Mutational analysis of a nanobody designed against a bacterial thioredoxin-like protein

The target was a bacterial thioredoxin-like fold domain-containing protein.

Target sequence: MKIQIVSPEKDAVFQTVLRSVLLAIHELQIDATVDEITKLEEVTGFPVTTYPAVYIDSKLQCEGHSLTLTDAKHFIRKALQMKNGDQNE

Starting nanobody, numbered sequentially along the chain: QVKLQESGGGLVQPGGSLRLSCASSVPISSFALMGWYRQAPGKQRELVAGILGSGSPYYADSVKGRFTISRDDAKNTVFLQMNSLTTEDTAVYYCNAIGARGDLGPDYWGQGTQVTVSS

Here is the predicted structure of the unmutated complex.
């Protein structure tokens, strides 16, 4: 699983999102990489206009606000179901 | 009471190395996430490197390939090896630990250790 956090600034909201994602990975006991995308030339390659944006396996999950641990776990669980080929929730 | 004690900060020339240590008063296996934040004057505190309870590391892009986080469970200590230091790495470095129930438990912080990279 690949998780990308896209933001042109590493502000307090970015740090909160990063923390929530890392803790969610721990609590769900999954193997995932977390990449910060903060360089302008990389950020402009993403279609989002509000930040921070969270992508899981190249699919946008949310943008433009902070992320709680509960929300991070929700998005990761949803992405795990999609990877297993189970389209029913 | 959980206590975190940092050591290993100081003054170093550009291109130099330092090793930070964070000793915990309790087993570090009890933490979901331990790591190092830094705060330079006029900047926000940022996560530099973290190590999950599983042993998986995280690095900020600005330090990848230069910094290495590690843990020694027998010594209840987390280390940050900092190589190829530049003036941009000058900051107060804080050890942080988050309990096994991250959002339900308290954060623990060390007092901070100054790292100064100057010629």
């Amino acid at each position: 699983m690949k998780i990308q956090i896209v933001s042109p600034e590493k502000d307090a909201v970015f740090q909160t999102v990063l923390r929530s994602v890392l803790l969610a990975i721990h609590e769900l006991q999954i193997d995932a990489t977390v990449d910060e995308i903060t360089k302008l030339e990389e950020v402009t390659g993403f279609p989002v206009t509000t930040y921070p944006a969270v992508y899981i396996d190249s699919k946008l999950q949310c943008e433009g606000h902070s992320l709680t641990l509960t929300d991070a776990k929700h998005f990761i669980r949803k992405a795990l179901q999609m990877k297993n080929g189970d389209q029913n929730e | 009471q959980v206590k975190l004690q940092e050591s290993g900060g100081g003054l170093v020339q550009p291109g130099g190395s330092l090793r930070l240590s964070c000793a915990s008063s309790v087993p570090i296996s009890s933490f979901a996430l331990m790591g190092w934040y830094r705060q330079a004057p006029g900047k926000q505190r940022e996560l530099v490197a973290g190590i999950l309870g599983s042993g998986s590391p995280y690095y900020a892009d600005s330090v990848k390939g230069r910094f290495t986080i590690s843990r020694d469970d027998a010594k209840n200590t987390v280390f940050l090896q900092m190589n190829s230091l530049t003036t941009e790495d000058t900051a107060v470095y804080y050890c942080n630990a988050i309990g096994a129930r991250g959002d339900l438990g308290p954060d623990y912080w060390g007092q901070g250790t100054q790292v100064t990279v100057s010629s």

All structures and effects on binding described here were predicted by computation, not measured in a laboratory.

The first variant was Y58E/D107L. In the starting nanobody, Y58 of CDR2 lay against target L18, L22 and V34 and hydrogen-bonded to E36, while D107 of CDR3 formed a salt bridge with target R19. The variant appeared in the prediction to bind far less strongly than the parent sequence, and no reliable pose emerged. Placing a carboxylate near hydrophobic residues and E36, or losing the salt bridge, could each have been responsible.

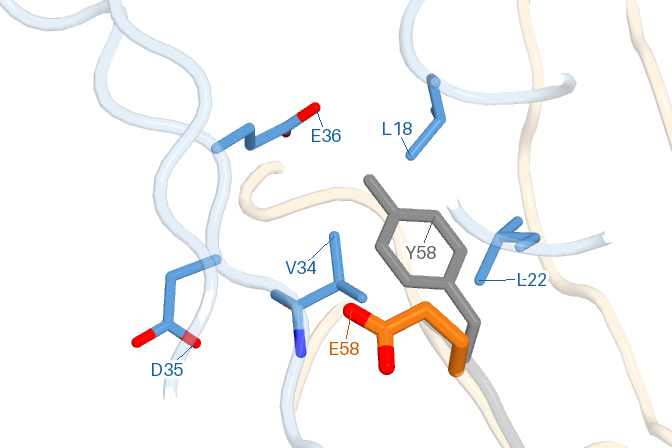
Y58E with target L18, L22, V34 and E36; in the close-ups, old side chains are gray, new ones orange and target residues blue. Dashes in these pictures mark polar contacts in a single prediction; the text follows the consensus of the predictions, so the two can differ.

In S54D/D103N, S54 of CDR2 had only grazed target H26, and D103 of CDR3 had rested on target L69, close to the like charge of E27. Predicted binding strength fell sharply, and the complex could not be modelled with confidence. Any relief of repulsion from E27 was apparently insufficient, but the original contacts did not explain so large a loss.

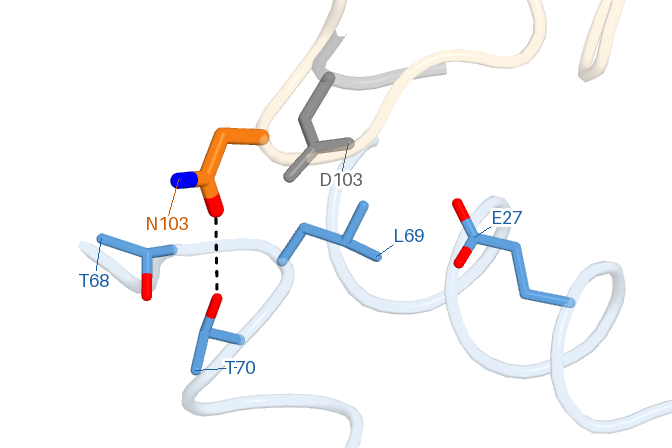
D103N with target E27, T68, L69 and T70.

L52I/Y58M altered two CDR2 residues that both contacted target L22. With these mutations, the complex was expected to form much less readily, and its geometry was uncertain. Both replacements were hydrophobic, which suggested that shape, or the ring and hydrogen bond of Y58, also mattered.

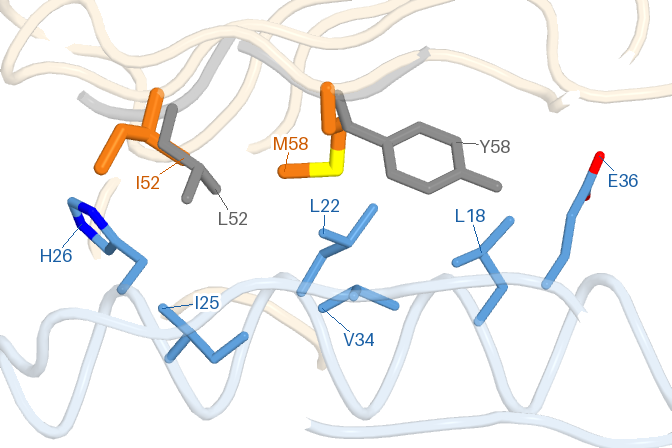
Y58M and L52I with target L18, L22, I25, H26, V34 and E36.

Y58W/A100V enlarged the ring on the target's L18, L22 and V34 patch, along with a CDR3 alanine that had scarcely reached target H26. The predicted verdict was a severely impaired binder, without a dependable pose. Added bulk was a possible cause, although the effect could not be assigned to either site.

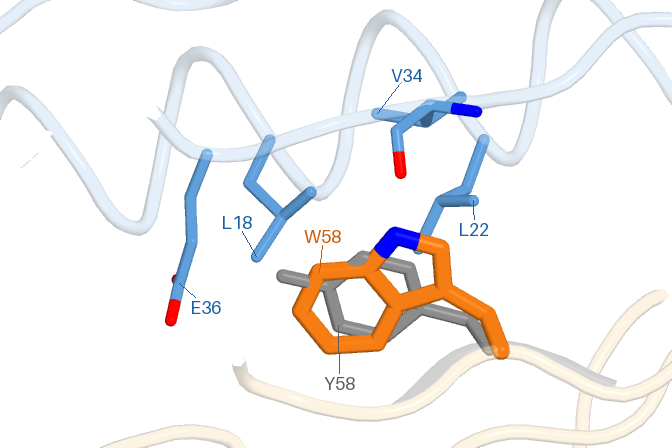
Y58W with target L18, L22, V34 and E36.

A100V/P106Y combined the same change near target H26 with replacement of a CDR3 proline that had no stable target contact. On evaluation, this variant was predicted to bind more weakly than the parent sequence. It could not be placed reliably, and with so little contact at stake, altered loop conformation was a plausible explanation.

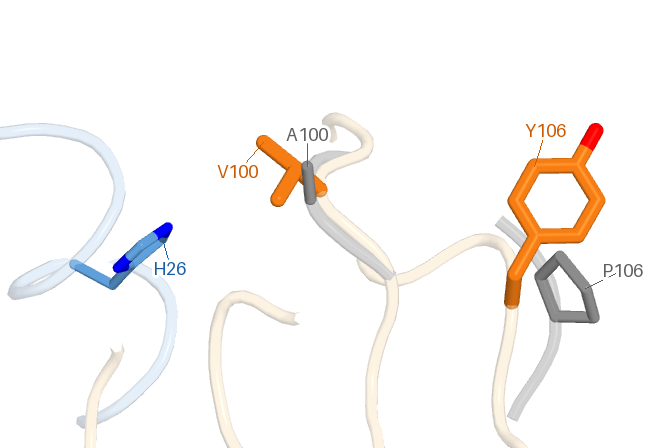
A100V and P106Y with target H26.

Y58W/G99D again replaced the tyrosine beside target L18, L22, V34 and E36, together with a CDR3 glycine lacking steady contact. The model suggested that these mutations strengthened binding, and the variant became the parent sequence. W58 packed against all four residues and hydrogen-bonded to the V34 backbone. Binder D61 no longer lay near the like charge of target E42, while binder K64 lost its salt bridge to target D35. The broader ring probably suited the patch, but the result with Y58W/A100V showed that its partner mattered, even though D99 made no steady contact.

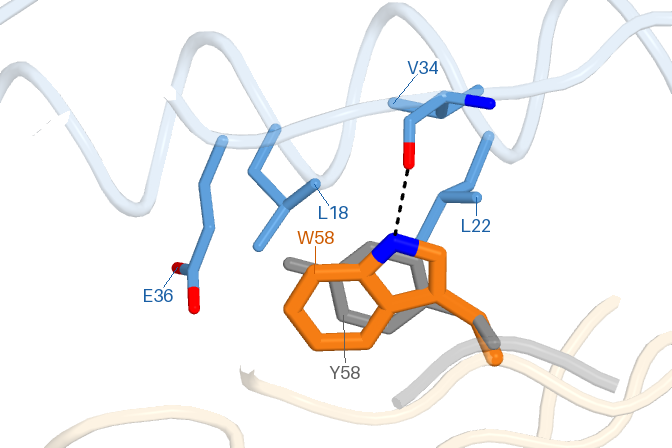
Y58W with target L18, L22, V34 and E36.

G53L/W58L changed a CDR2 glycine at the edge of target H26 and the newly introduced tryptophan. This variant seemed, by prediction, to bind much less strongly than its parent, and gave no trustworthy pose. Leucine could offer neither the flat surface nor the side-chain hydrogen bond of W58, and a side chain at 53 may have crowded the loop.

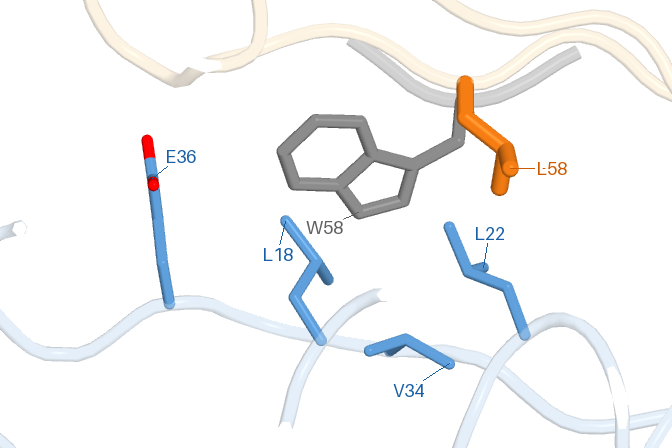
W58L with target L18, L22, V34 and E36.

In L52F/D103N, L52 had lain against target L22, I25 and H26, whereas D103 now only brushed target L69. Computed binding strength declined. F52 retained L22 and H26 but not I25, and N103 lightly touched L69 and T70. Binder W58 also lost target V34, and binder D61 lost its packing and backbone hydrogen bond with target E36, suggesting that the larger ring might have displaced the neighbouring interface.

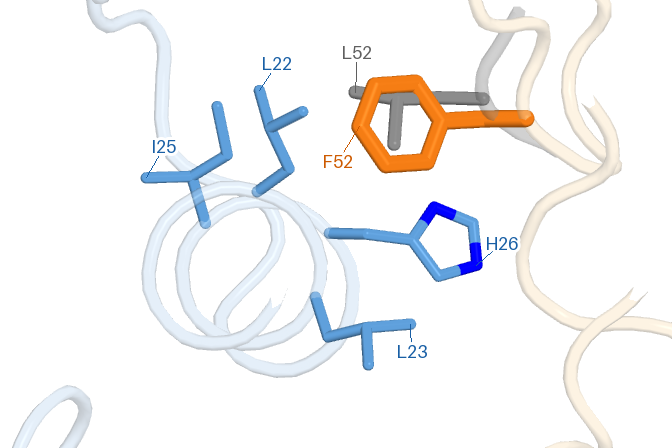
L52F with target L22, L23, I25 and H26.

L52H/D107N replaced the leucine on target L22, I25 and H26 and the aspartate paired with target R19. The complex was predicted to form far less readily, with no well-defined arrangement. Either a polar ring on the hydrophobic helix face or removal of the charge opposite R19 could account for this.

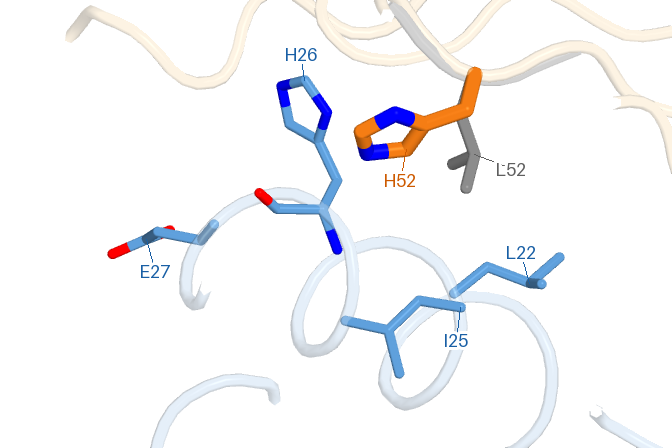
L52H with target L22, I25, H26 and E27.

L52N/G53W changed the same leucine and the adjacent glycine, both bordering target H26. The model classed it as a greatly impaired binder and found no convincing pose. Asparagine was probably a poor partner for target L22 and I25, and tryptophan may not have fitted in place of glycine.

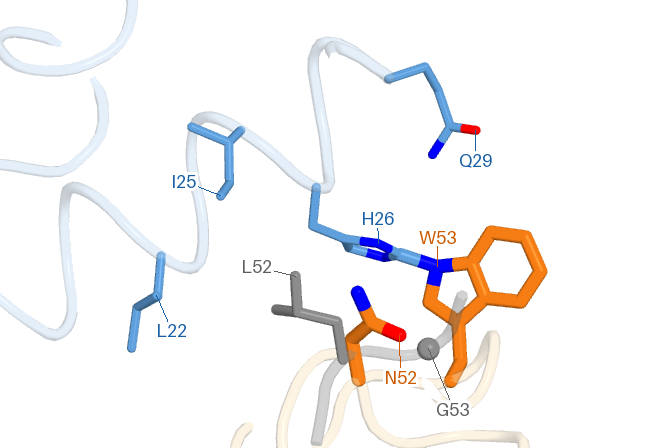
L52N and G53W with target L22, I25, H26 and Q29.

L52M/D107Y again affected the contacts with target L22, I25 and H26 and the salt bridge to R19. When evaluated, it was expected to bind far more weakly than the parent sequence, and its placement was unresolved. Methionine was a fairly conservative substitution, which pointed tentatively to the lost charge, although no variant changed D107 alone.

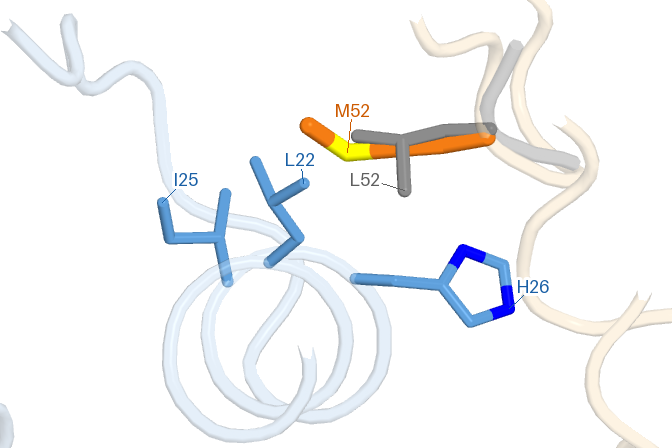
L52M with target L22, I25 and H26.

In L33Q/G53T, L33 of CDR1 had rested on target L22 and L23, and G53 had lightly touched H26. The computation indicated that these mutations greatly weakened binding, leaving no credible pose. Burying an amide against two leucines was likely to be costly, and threonine again added bulk at 53.

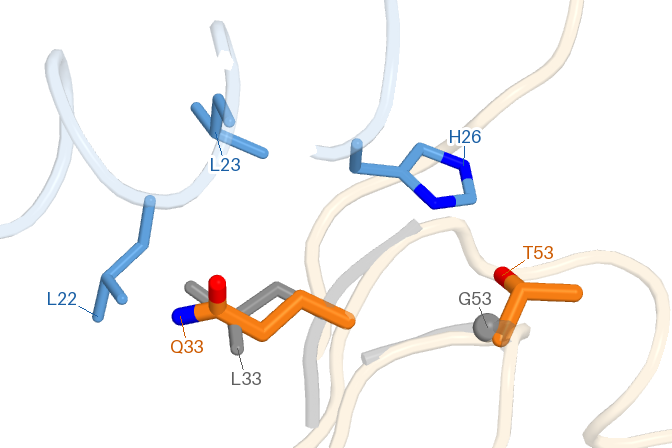
L33Q and G53T with target L22, L23 and H26.

L104D/G105P changed two CDR3 residues, neither in steady contact with the target. The variant appeared in the model to bind far more strongly than the parent sequence, and replaced it. P105 formed a backbone hydrogen bond to target R19 and packed against L69, while D104 had no stable partner. Proline may have stiffened the loop in a useful conformation, although exchanging a possibly exposed leucine for aspartate could also have helped.

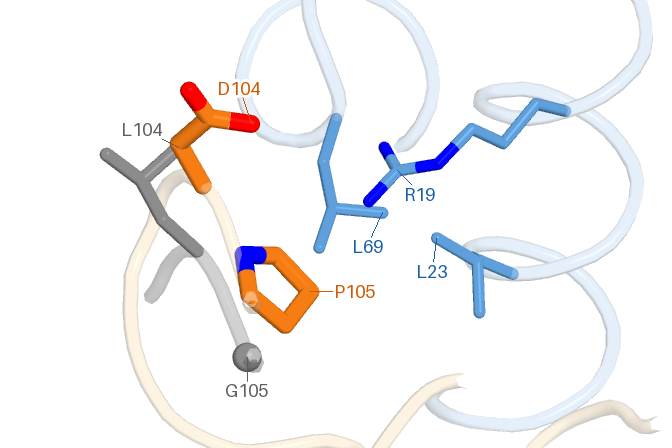
G105P and L104D with target R19, L23 and L69.

G53R/I98L altered the glycine near target H26 and a CDR3 isoleucine lying against target R19 and L23. Predicted binding strength dropped steeply, and no pose was reliable. Leucine might have fitted less well than isoleucine, but every variant with a side chain at 53 had fared similarly, making arginine a likely contributor.

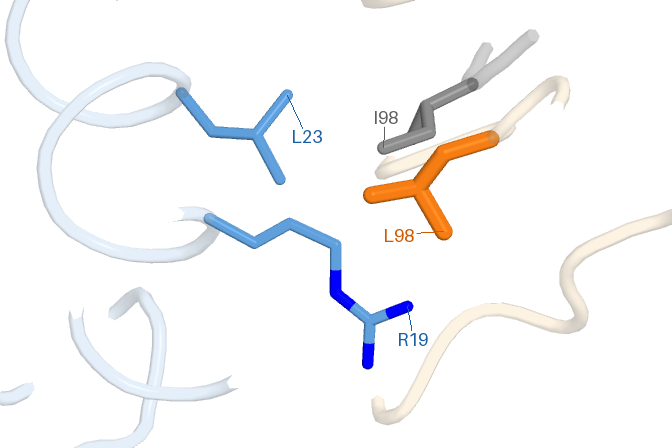
I98L with target R19 and L23.

In S30I/W58H, S30 of CDR1 had no lasting contact, while W58 lay on target L18, L22 and E36 and hydrogen-bonded to the V34 backbone. The complex was expected to form about as readily as before, and the parent sequence was retained. I30 made no steady contact, but H58 packed against all four residues and hydrogen-bonded to E36. Binder D61 gained a salt bridge to target K10 and a hydrogen bond to T38, and binder K64 again paired with target D35. A smaller ring thus seemed adequate, perhaps aided by these polar contacts.

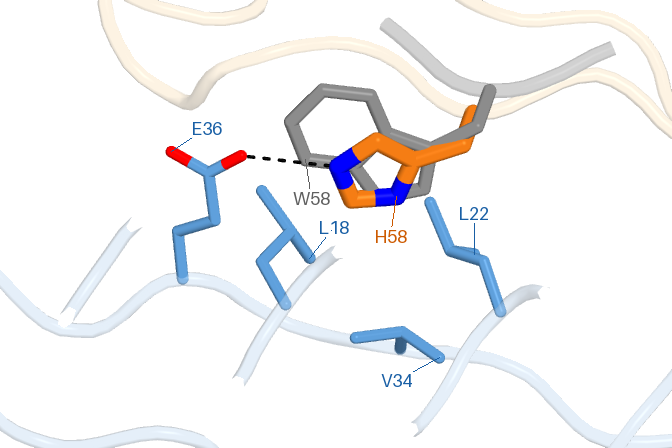
W58H with target L18, L22, V34 and E36.

P57K/A100V/P106Y changed a CDR2 proline without steady contact, and two CDR3 residues that grazed target H26 and R19, respectively. The predicted verdict was an improved binder, which became the parent sequence. V100 packed against target E27 and L69, whereas K57 and Y106 had no stable contacts. Binder P105 exchanged its hydrogen bond and L69 contact for packing on target R19 and L23, and framework Q44 gained contact with target A12. Since A100V/P106Y had been unfavourable in the starting nanobody, the gain probably depended on K57 or on the mutations retained in between.

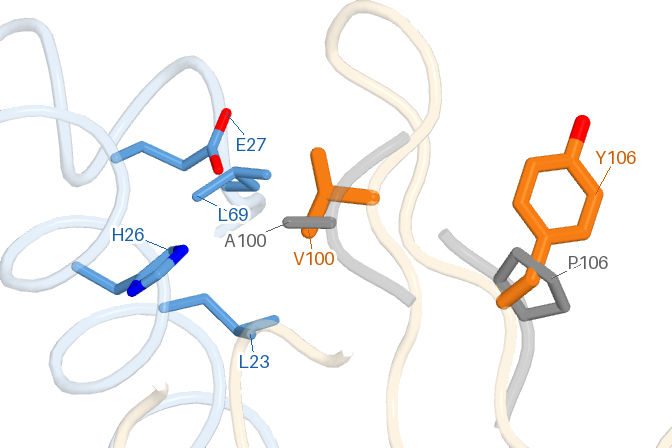
A100V and P106Y with target L23, H26, E27 and L69.

In L52Y/P105Y, L52 had contacted target L22 and I25, and P105 had contacted target R19 and L23. Evaluation predicted weaker binding than for the parent sequence. Y52 hydrogen-bonded to the L22 backbone and packed against L22 and H26, but not I25. Y105 hydrogen-bonded to R19 and lay against R19, L23 and L69. However, binder W58 lost target V34, as with L52F/D103N, and binder V100 lost target L69. The larger rings may have gained local contacts at their neighbours' expense.

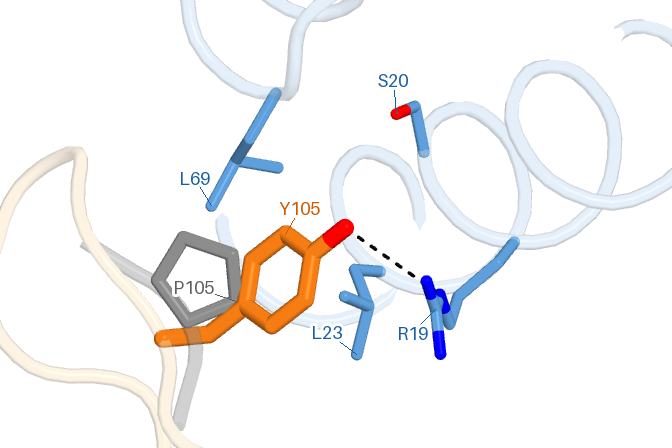
P105Y with target R19, S20, L23 and L69.

The best design overall therefore carried P57K/Y58W/G99D/A100V/L104D/G105P/P106Y. It was predicted to bind far more strongly than the starting nanobody, with a confidently modelled interface.

Final sequence: QVKLQESGGGLVQPGGSLRLSCASSVPISSFALMGWYRQAPGKQRELVAGILGSGSKWYADSVKGRFTISRDDAKNTVFLQMNSLTTEDTAVYYCNAIDVRGDDPYDYWGQGTQVTVSS

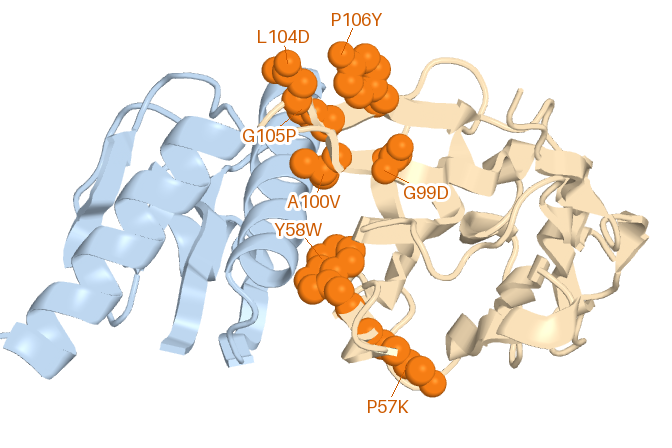
The final complex, with the target pale blue, the binder pale orange and side chains differing from the start as orange spheres.

Taken together, the predictions favoured hydrophobic coverage of the target helix bearing L18, L22, L23 and I25, supplied by binder L33, L47, L52 and I98, with A32 against target H26. Position 58 was best served by an aromatic ring able to hydrogen-bond near target V34 and E36, with tryptophan and histidine performing similarly. In CDR3, they favoured P105 against target R19 and L23 and, in the final background, V100 against E27 and L69. Acidic binder residues E46, D103 and D107 paired with target K10, K73 and R19, respectively, while binder L47 and D61 made backbone hydrogen bonds with target Q15 and E36.

The predictions disfavoured variants that replaced L52 or G53, placed a non-aromatic residue at 58, made position 33 polar, or removed the charge at 103 or 107. Because mutations were always tested in combination, these preferences remained inferences, and the same substitution could fare differently in another background.